# Substitutions in a minibinder against a MarR family regulator

The target was a MarR family winged helix-turn-helix transcriptional regulator from Pandoraea.

Target sequence: MRADDSAGVSAAQAGVLFYLLHHDDALVGEVGAALHLSPSSMTGLANRMVNAGLLARHADAVDGRATRLSVTAAGRKAITRAREVLAELNARLHADFSEAELTVVARWLGNLQTQFPTDE

Starting binder sequence: SIQVILILLYLERRYGAEEAEKVIEALRREGGEETFEVLDKFEEKAEERGDEEALFLIYFARVVVASR

Computed backbone of the complex, before any changes:
């Protein structure tokens, strides 16, 4: 797992935090599956994040052998900074494609996958 | 979602089209096995180049796909 970061956390750590933002108290295994991490990599990542004070670990109420993760106050600060980095990257993504290019791609994909929304 | 589409197109422009058929299928099916396979391949390339920003976008795309 990489320690590369632009928001004080690595890309993988940001991924864990983003996932838990909408799936609070998820099982460690669920988080690992969502990020396409091996069980050993996810366990190591979770341990490092708990040790850094970003996450808290606790036993599942139904299956006491299963471990759940929740985000601490420090983890919530890290989410805020990660969202700021994402917003900057998204602005650059949008600048790399013209509105015409985006409209054509969205229309094409809408015809193949779902009902096409009205494009302006 | 348009966000995952943008990320995949950005990565494809940045790292090339050797996986063109898989990228097209990933765009078409969003959340299928092809999407994760394509993101895994881009991660490998981004890691080789130390491309921290691409890695950030890759992990975010995985979260978006997994959250559907």
């Amino acid at each position: 797992m990489r320690a590369d970061d632009s928001a004080g956390v690595s890309a993988a750590q940001a991924g864990v935090l983003f996932y838990l933002l909408h799936h609070d108290d998820a099982l460690v295994g669920e988080v690992g599956a969502a990020l396409h991490l091996s069980p050993s990599s996810m366990t190591g990542l979770a341990n490092r994040m708990v040790n850094a004070g970003l996450l808290a670990r606790h036993a599942d109420a139904v299956d006491g052998r299963a471990t759940r993760l929740s985000v601490t106050a420090a983890g919530r600060k890290a989410i805020t900074r990660a969202r700021e980095v994402l917003a900057e990257l998204n602005a650059r993504l949008h600048a790399d494609f013209s509105e015409a290019e985006l409209t054509v791609v969205a229309r094409w994909l809408g015809n193949l996958q779902t009902q096409f929304p009205t494009d302006e | 979602s348009i966000q995952v589409i943008l990320i995949l197109l950005y990565l494809e422009r940045r790292y090339g089209a050797e996986e063109a058929e898989k990228v097209i299928e990933a765009l078409r099916r969003e959340g299928g096995e092809e999407t994760f396979e394509v993101l895994d391949k881009f991660e490998e390339k981004a890691e080789e180049r130390g491309d921290e920003e691409a890695l950030f976008l890759i992990y975010f795309a995985r979260v978006v796909v997994a959250s559907r």

All structures and outcomes described here were predicted computationally, and none was verified by measurement.

## Round 1

Changing aspartate 40 to glycine, glutamate 47 to leucine and phenylalanine 56 to proline in the binder greatly weakened predicted binding relative to the starting baseline. Binder Phe56, in helix 4, had rested against a hydrophobic target patch including Ala11, Ala14, Leu86 and Leu89. In helix 3, Asp40 had hydrogen-bonded to target His36, while Glu47 had no stable partner. The variant could not be placed reliably. Proline and glycine may have destabilized their helices, but the individual effects were not separated.

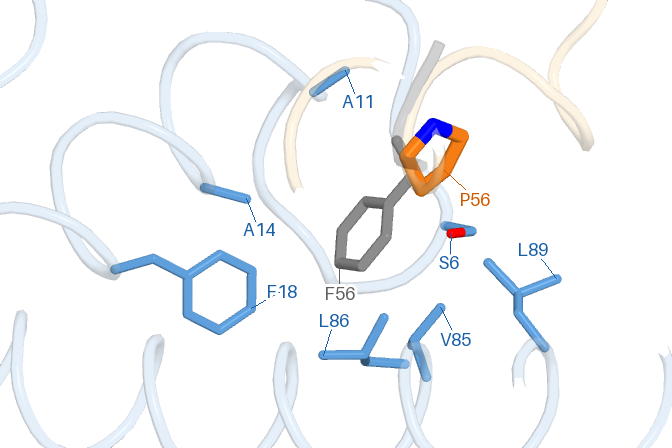
Phenylalanine 56 to proline, overlaid on the earlier pose near target Ala11, Ala14, Leu86 and Leu89, with the old side chain gray, the new one orange and target residues blue. These views use one predicted model apiece and draw its polar contacts as dashes; a bond that most other predictions lack is treated as absent in the text.

## Round 2

With glutamine 3 to glutamate, glutamate 21 to arginine and valine 23 to alanine, the modelled binder seemed to bind less strongly than the baseline. Binder Gln3, in helix 1, had hydrogen-bonded to target Asn90, whereas Glu3 made no lasting contact. Binder Leu57 also lost target Leu93. The missing hydrogen bond was a plausible cause, although positions 21 and 23, off the interface in helix 2, could have acted through the fold.

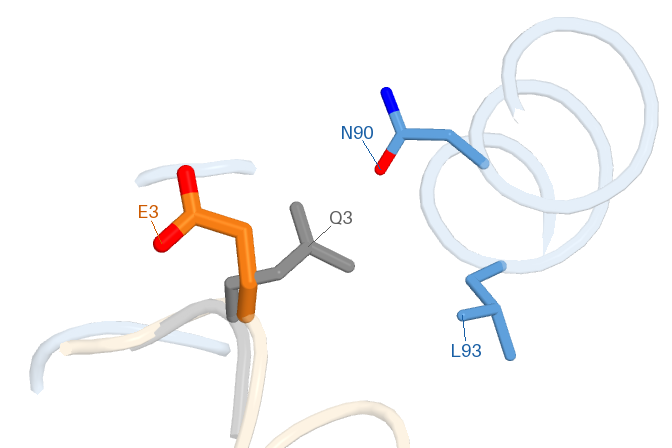
Glutamine 3 to glutamate, with target Asn90 and Leu93.

## Round 3

The glutamate 53 to tyrosine variant was set against the baseline, and its predicted binding was far inferior. Binder Glu53, in helix 4, had touched target Leu89 and formed a salt bridge with target Arg92. Tyrosine gave no dependable pose, perhaps because its bulky ring did not fit there.

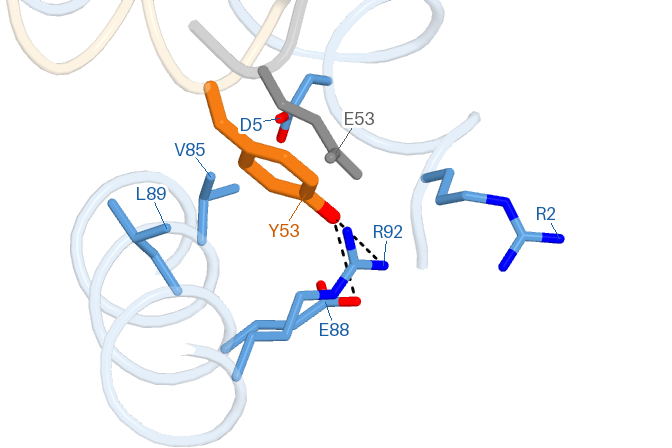
Glutamate 53 to tyrosine, with target Val85, Glu88, Leu89 and Arg92.

## Round 4

As for phenylalanine 60 to glutamine, the binder ended up with better predicted binding. Binder Phe60, in helix 4, had lain against target Phe18 and Leu86. Gln60 kept the Leu86 contact and added a hydrogen bond to target Asn90. Pairing two amides apparently outweighed some lost packing, including that of binder Phe56 with target Phe18 and Ala82, and of binder Val63 with target Tyr19. This variant became the baseline.

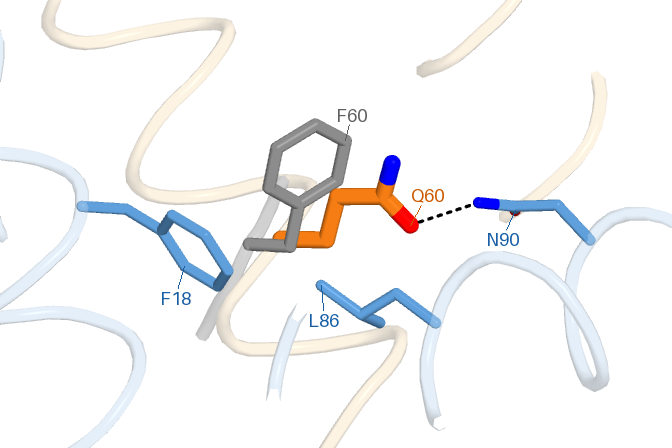
Phenylalanine 60 to glutamine, with target Phe18, Leu86 and Asn90.

## Round 5

Serine 67 to leucine was logged with a prediction of tighter binding than the baseline. Near the end of helix 4, binder Ser67 had only grazed target His23. Leu67 reached target Tyr19 and His22, whose rings probably suited a larger nonpolar side chain. Although binder Leu27 lost target Leu109, the substitution was carried forward.

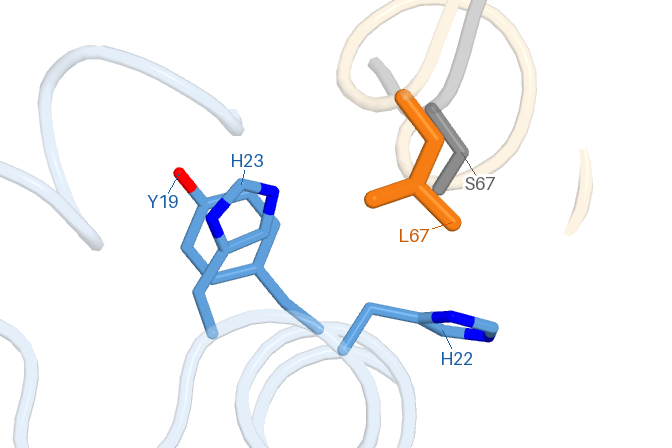
Serine 67 to leucine, with target Tyr19, His22 and His23.

## Round 6

The leucine 67 to alanine variant probably bound worse, according to the prediction. Binder Ala67 kept neither of leucine's contacts with target Tyr19 and His22. Like serine, it appeared too short to reach the rings, and Leu67 stayed.

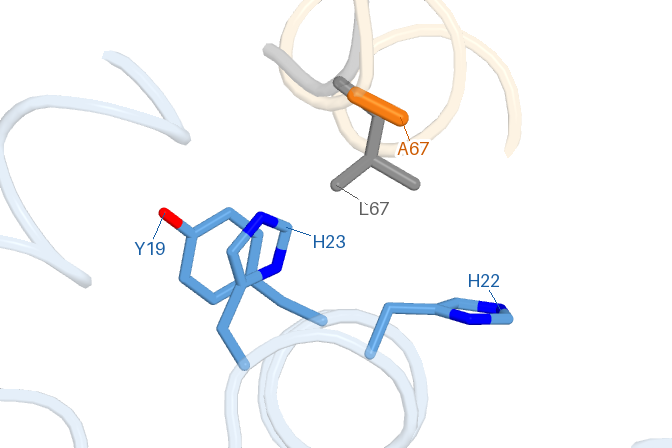
Leucine 67 to alanine, with target Tyr19, His22 and His23.

## Round 7

Changing isoleucine 7 to phenylalanine in the binder sharply weakened predicted binding. Binder Ile7, in helix 1, had just brushed target Leu93, and Phe7 found no consistent partner. The pose moved: binder Ile5 gained target Val105 and Ala106, but the losses included the hydrogen bond from binder Gln3 to target Asn90. The larger ring may have disturbed the seating of helix 1.

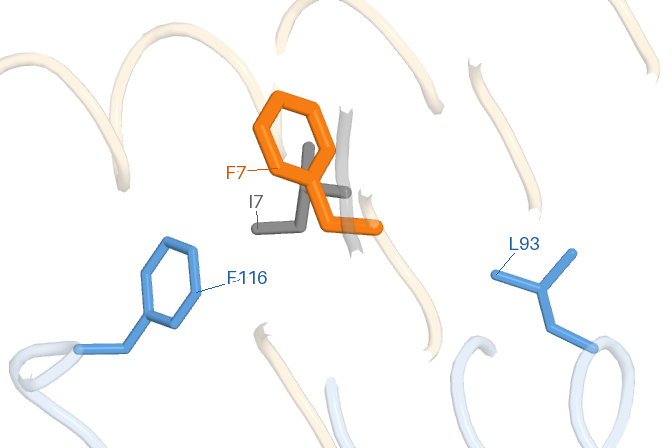
Isoleucine 7 to phenylalanine, with target Leu93 and Phe116.

## Round 8

It seemed from the prediction that the arginine 62 to tyrosine variant bound much less strongly than the baseline. Binder Arg62, in helix 4, had hydrogen-bonded to the backbone of target Leu35. Tyr62 instead leaned on target Leu35 and His36, and binder Asp40 gained a hydrogen bond to that histidine. These contacts apparently could not replace arginine's backbone bond, though binder Tyr10 and Tyr59 also lost target Phe97 and Leu37, respectively.

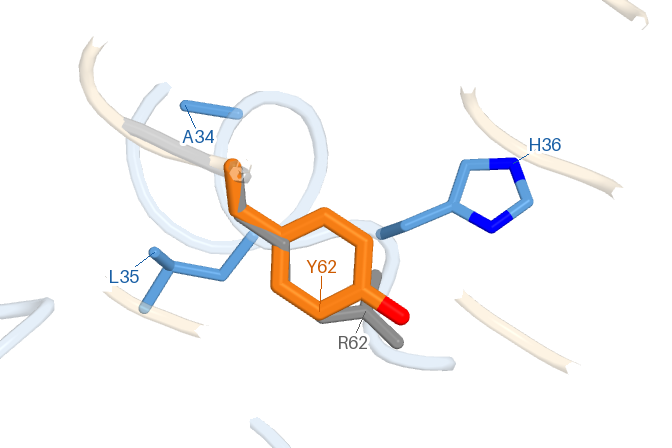
Arginine 62 to tyrosine, with target Ala34, Leu35 and His36.

## Round 9

Set against the baseline, the tyrosine 59 to leucine variant was far inferior in computed binding. Binder Tyr59, in helix 4, had covered target Ala11, Ala12 and Leu37, and with leucine no trustworthy pose emerged. Hydrophobicity alone seemed insufficient, perhaps because the small alanines left a surface best covered by a broad ring.

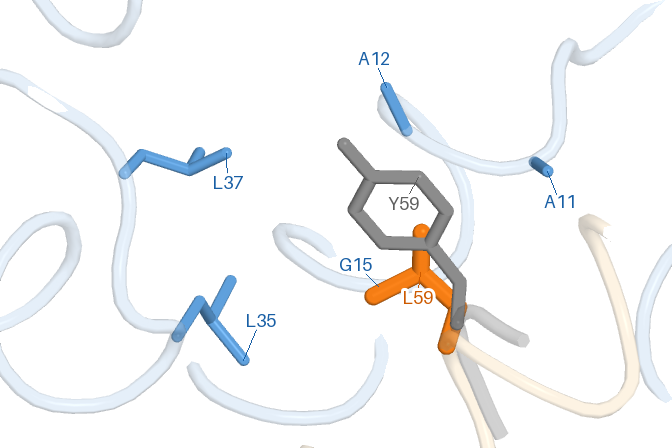
Tyrosine 59 to leucine, with target Ala11, Ala12 and Leu37.

## Round 10

As for isoleucine 5 to aspartate, glutamate 21 to alanine and phenylalanine 56 to asparagine, predicted binding ended up far worse. Binder Phe56 had spanned target Ser10, Ala11, Ala14, Val85, Leu86 and Leu89. In an altered pose, Asn56 retained only Leu89. Binder position 5, in helix 1, still met target Leu109 but now carried a charge, and position 21 remained off the interface. Polar groups on nonpolar surfaces were a likely cause, though no single substitution could be blamed.

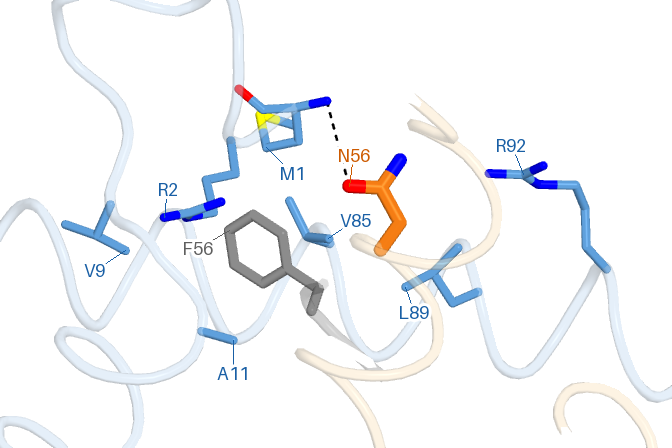
Phenylalanine 56 to asparagine, with target Ala11, Val85 and Leu89.

## Round 11

Valine 38 to isoleucine was logged as on par with the baseline in predicted binding. Neither side chain engaged the target from this helix 3 position, which probably explained the tolerance. Elsewhere, binder Leu27 regained target Leu109 while binder Tyr10 lost target Phe97. The baseline kept Val38.

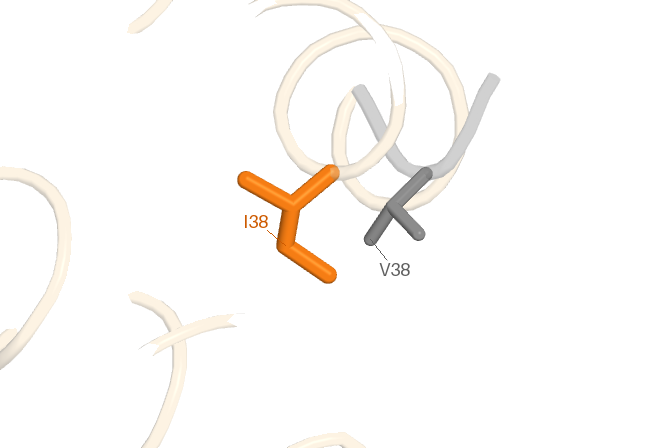
Valine 38 to isoleucine, with no target residue near enough to draw.

## Round 12

The tyrosine 59 to tryptophan variant was expected to bind about as well as the baseline. Binder Trp59 covered target Ala11, Ala12 and Leu37 as tyrosine had, supporting a preference for an aromatic ring. Binder Arg62 and Ala66 gained packing against target Leu35, while binder Phe56 and Val63 lost target Ala14 and Phe18, respectively. Tyr59 was retained.

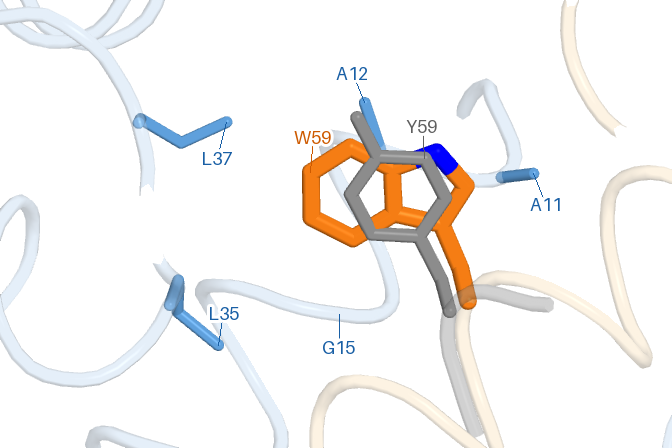
Tyrosine 59 to tryptophan, with target Ala11, Ala12, Leu35 and Leu37.

## Round 13

Changing leucine 9 to asparagine, glutamate 19 to aspartate and glutamate 53 to alanine in the binder strengthened predicted binding. Binder Leu9, in helix 1, had contacted target Phe97 and Val105, whereas Asn9 only skimmed Phe97. Position 19, in a binder loop, stayed off the interface. Binder Ala53 kept target Leu89 but gave up the salt bridge to Arg92, suggesting that bulk, more than lost charge, had been tyrosine's problem there.

Helix 1 contacts also rearranged. Binder Ile2 and Ile5 gained target Val105, and binder Arg13 traded a backbone hydrogen bond with target Asp96 for a salt bridge, while binder Ile5 and Tyr10 lost target Leu109 and Phe97, respectively. The contacts did not single out a cause. All three substitutions entered the baseline.

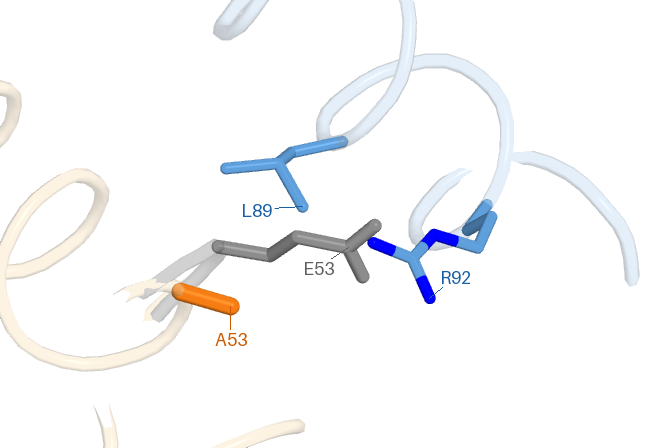
Glutamate 53 to alanine, with target Leu89 and Arg92.

## Round 14

With isoleucine 24 to arginine, glutamate 25 to aspartate and tyrosine 59 to proline, the modelled binder seemed to bind far less strongly than the baseline. In helix 2, binder Ile24 had touched target Leu112, while Glu25 had no regular partner. The variant had no reliable placement. Proline removed the ring covering target Ala11, Ala12 and Leu37 and may have distorted helix 4, but the charge at position 24 could also have contributed.

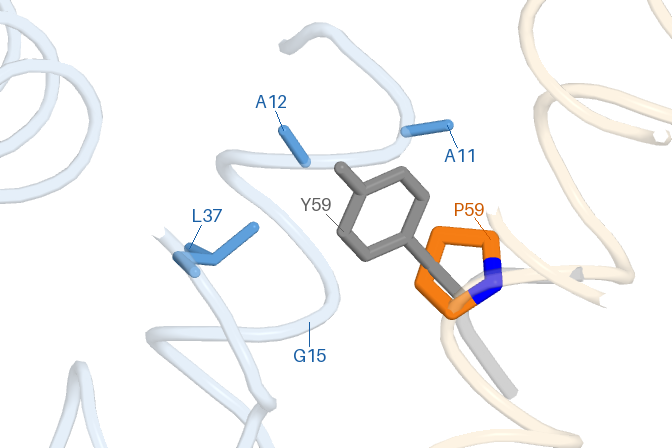
Tyrosine 59 to proline, overlaid on the earlier pose, with target Ala11, Ala12, Gly15 and Leu37.

## Round 15

The phenylalanine 36 to glutamine variant was compared with the baseline, and its predicted binding was inferior. Binder Phe36, in helix 3, had rested on target His36. Gln36 kept that contact and added a hydrogen bond to the backbone of target Ala34. Despite further gains elsewhere, binder Leu6 lost target Leu93, binder Ile24 lost target Leu112, and the salt bridge to target Asp96 disappeared. The new hydrogen bond apparently did not repay those losses.

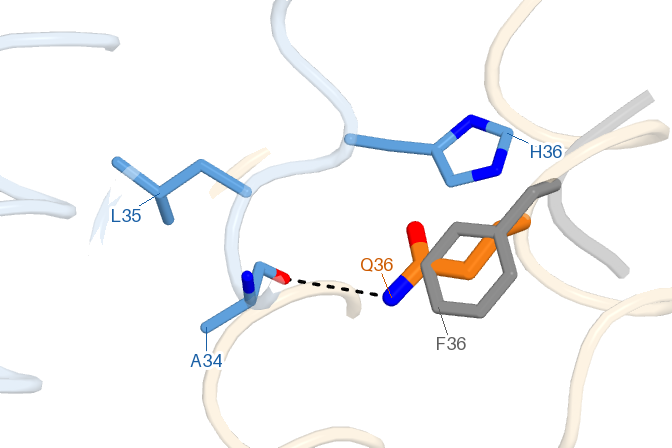
Phenylalanine 36 to glutamine, with target Ala34, Leu35 and His36.

## Round 16

As for phenylalanine 56 to asparagine alone, the binder ended up with much worse predicted binding. Binder Phe56 had contacted target Ser10, Ala11, Ala14 and Leu86, but Asn56 held only Ala11. The hydrogen bond from binder Gln3 to target Asn90 was among the other losses. This round isolated position 56 and suggested that a short amide could not fill the largely nonpolar patch.

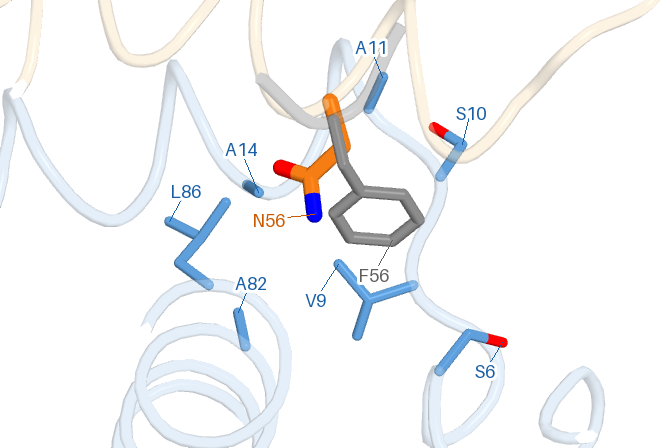
Phenylalanine 56 to asparagine, with target Ser10, Ala11, Ala14 and Leu86.

## Round 17

Phenylalanine 56 to serine was logged with a prediction of looser binding than the baseline. Binder Ser56 made only glancing contact with target Ala11, Leu86 and Leu89, again suggesting an underfilled patch. The penalty was smaller than with asparagine. A new salt bridge from binder Arg29 to target Asp119 may have helped, but the contacts did not clearly explain the difference.

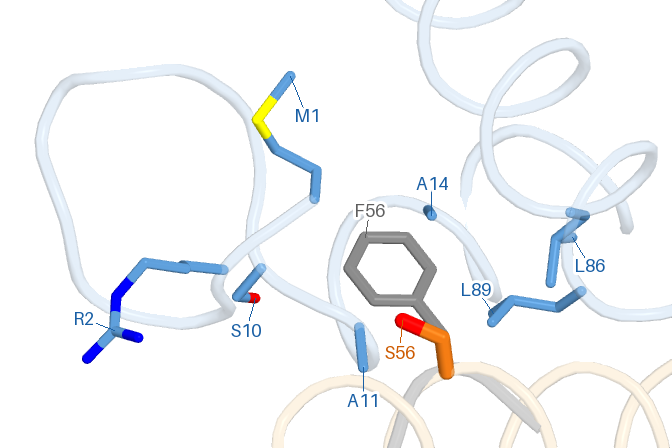
Phenylalanine 56 to serine, with target Ala11, Ala14, Leu86 and Leu89.

## Round 18

The variant combining lysine 22 to arginine, phenylalanine 56 to asparagine and tyrosine 59 to tryptophan was expected to bind far worse than the baseline. Binder position 22, in helix 2, stayed off the interface, and Trp59 preserved tyrosine's contacts. Binder Asn56 scarcely reached target Ala11, Leu86 and Leu89, and the pose changed. Given the earlier single substitutions, Asn56 was the likeliest cause. The baseline stood.

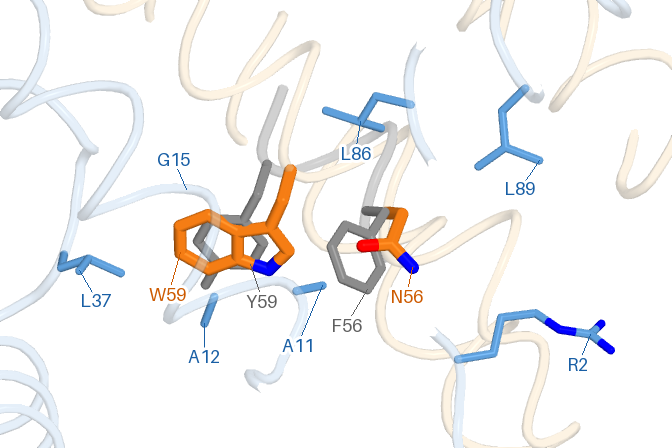
Phenylalanine 56 to asparagine and tyrosine 59 to tryptophan, with target Ala11, Ala12, Leu37, Leu86 and Leu89.

## Final design

The best design came from round 13 and was predicted to bind far better than the start. It carried leucine 9 to asparagine, glutamate 19 to aspartate, glutamate 53 to alanine, phenylalanine 60 to glutamine and serine 67 to leucine.

Final binder sequence: SIQVILILNYLERRYGAEDAEKVIEALRREGGEETFEVLDKFEEKAEERGDEAALFLIYQARVVVALR

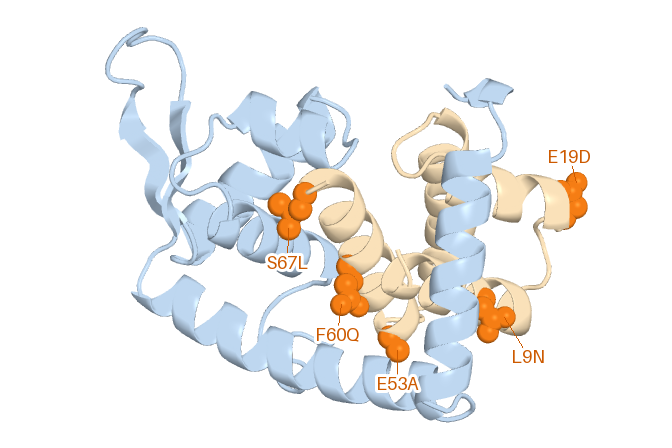
The whole final complex, with the target pale blue, the binder pale orange and side chains that differ from the start as orange spheres.

## What this target wanted from a binder

The predictions favored an interface built around binder helix 4, with large hydrophobic side chains at specific sites: phenylalanine at 56 against target Ala11, Ala14 and Leu86; tyrosine or tryptophan at 59 against target Ala11, Ala12 and Leu37; and leucine at 67 against target Tyr19 and His22. Between these, they favored glutamine at 60 to bond with target Asn90 and arginine at 62 to bond with the backbone of target Leu35.

Outside that helix, phenylalanine was preferred to glutamine at binder position 36. Binder Ile2, Ile5 and Leu6 supplied nonpolar packing, while Gln3 and Arg13 paired with target Asn90 and Asp96, although none of these helix 1 residues was tested alone.

The predictions disfavored small or polar residues at binder position 56, leucine at 59, short side chains at 67, and the aromatic rings tried at 7, 53 and 62. Proline in helix 4 also looked best avoided, though it appeared only alongside other substitutions.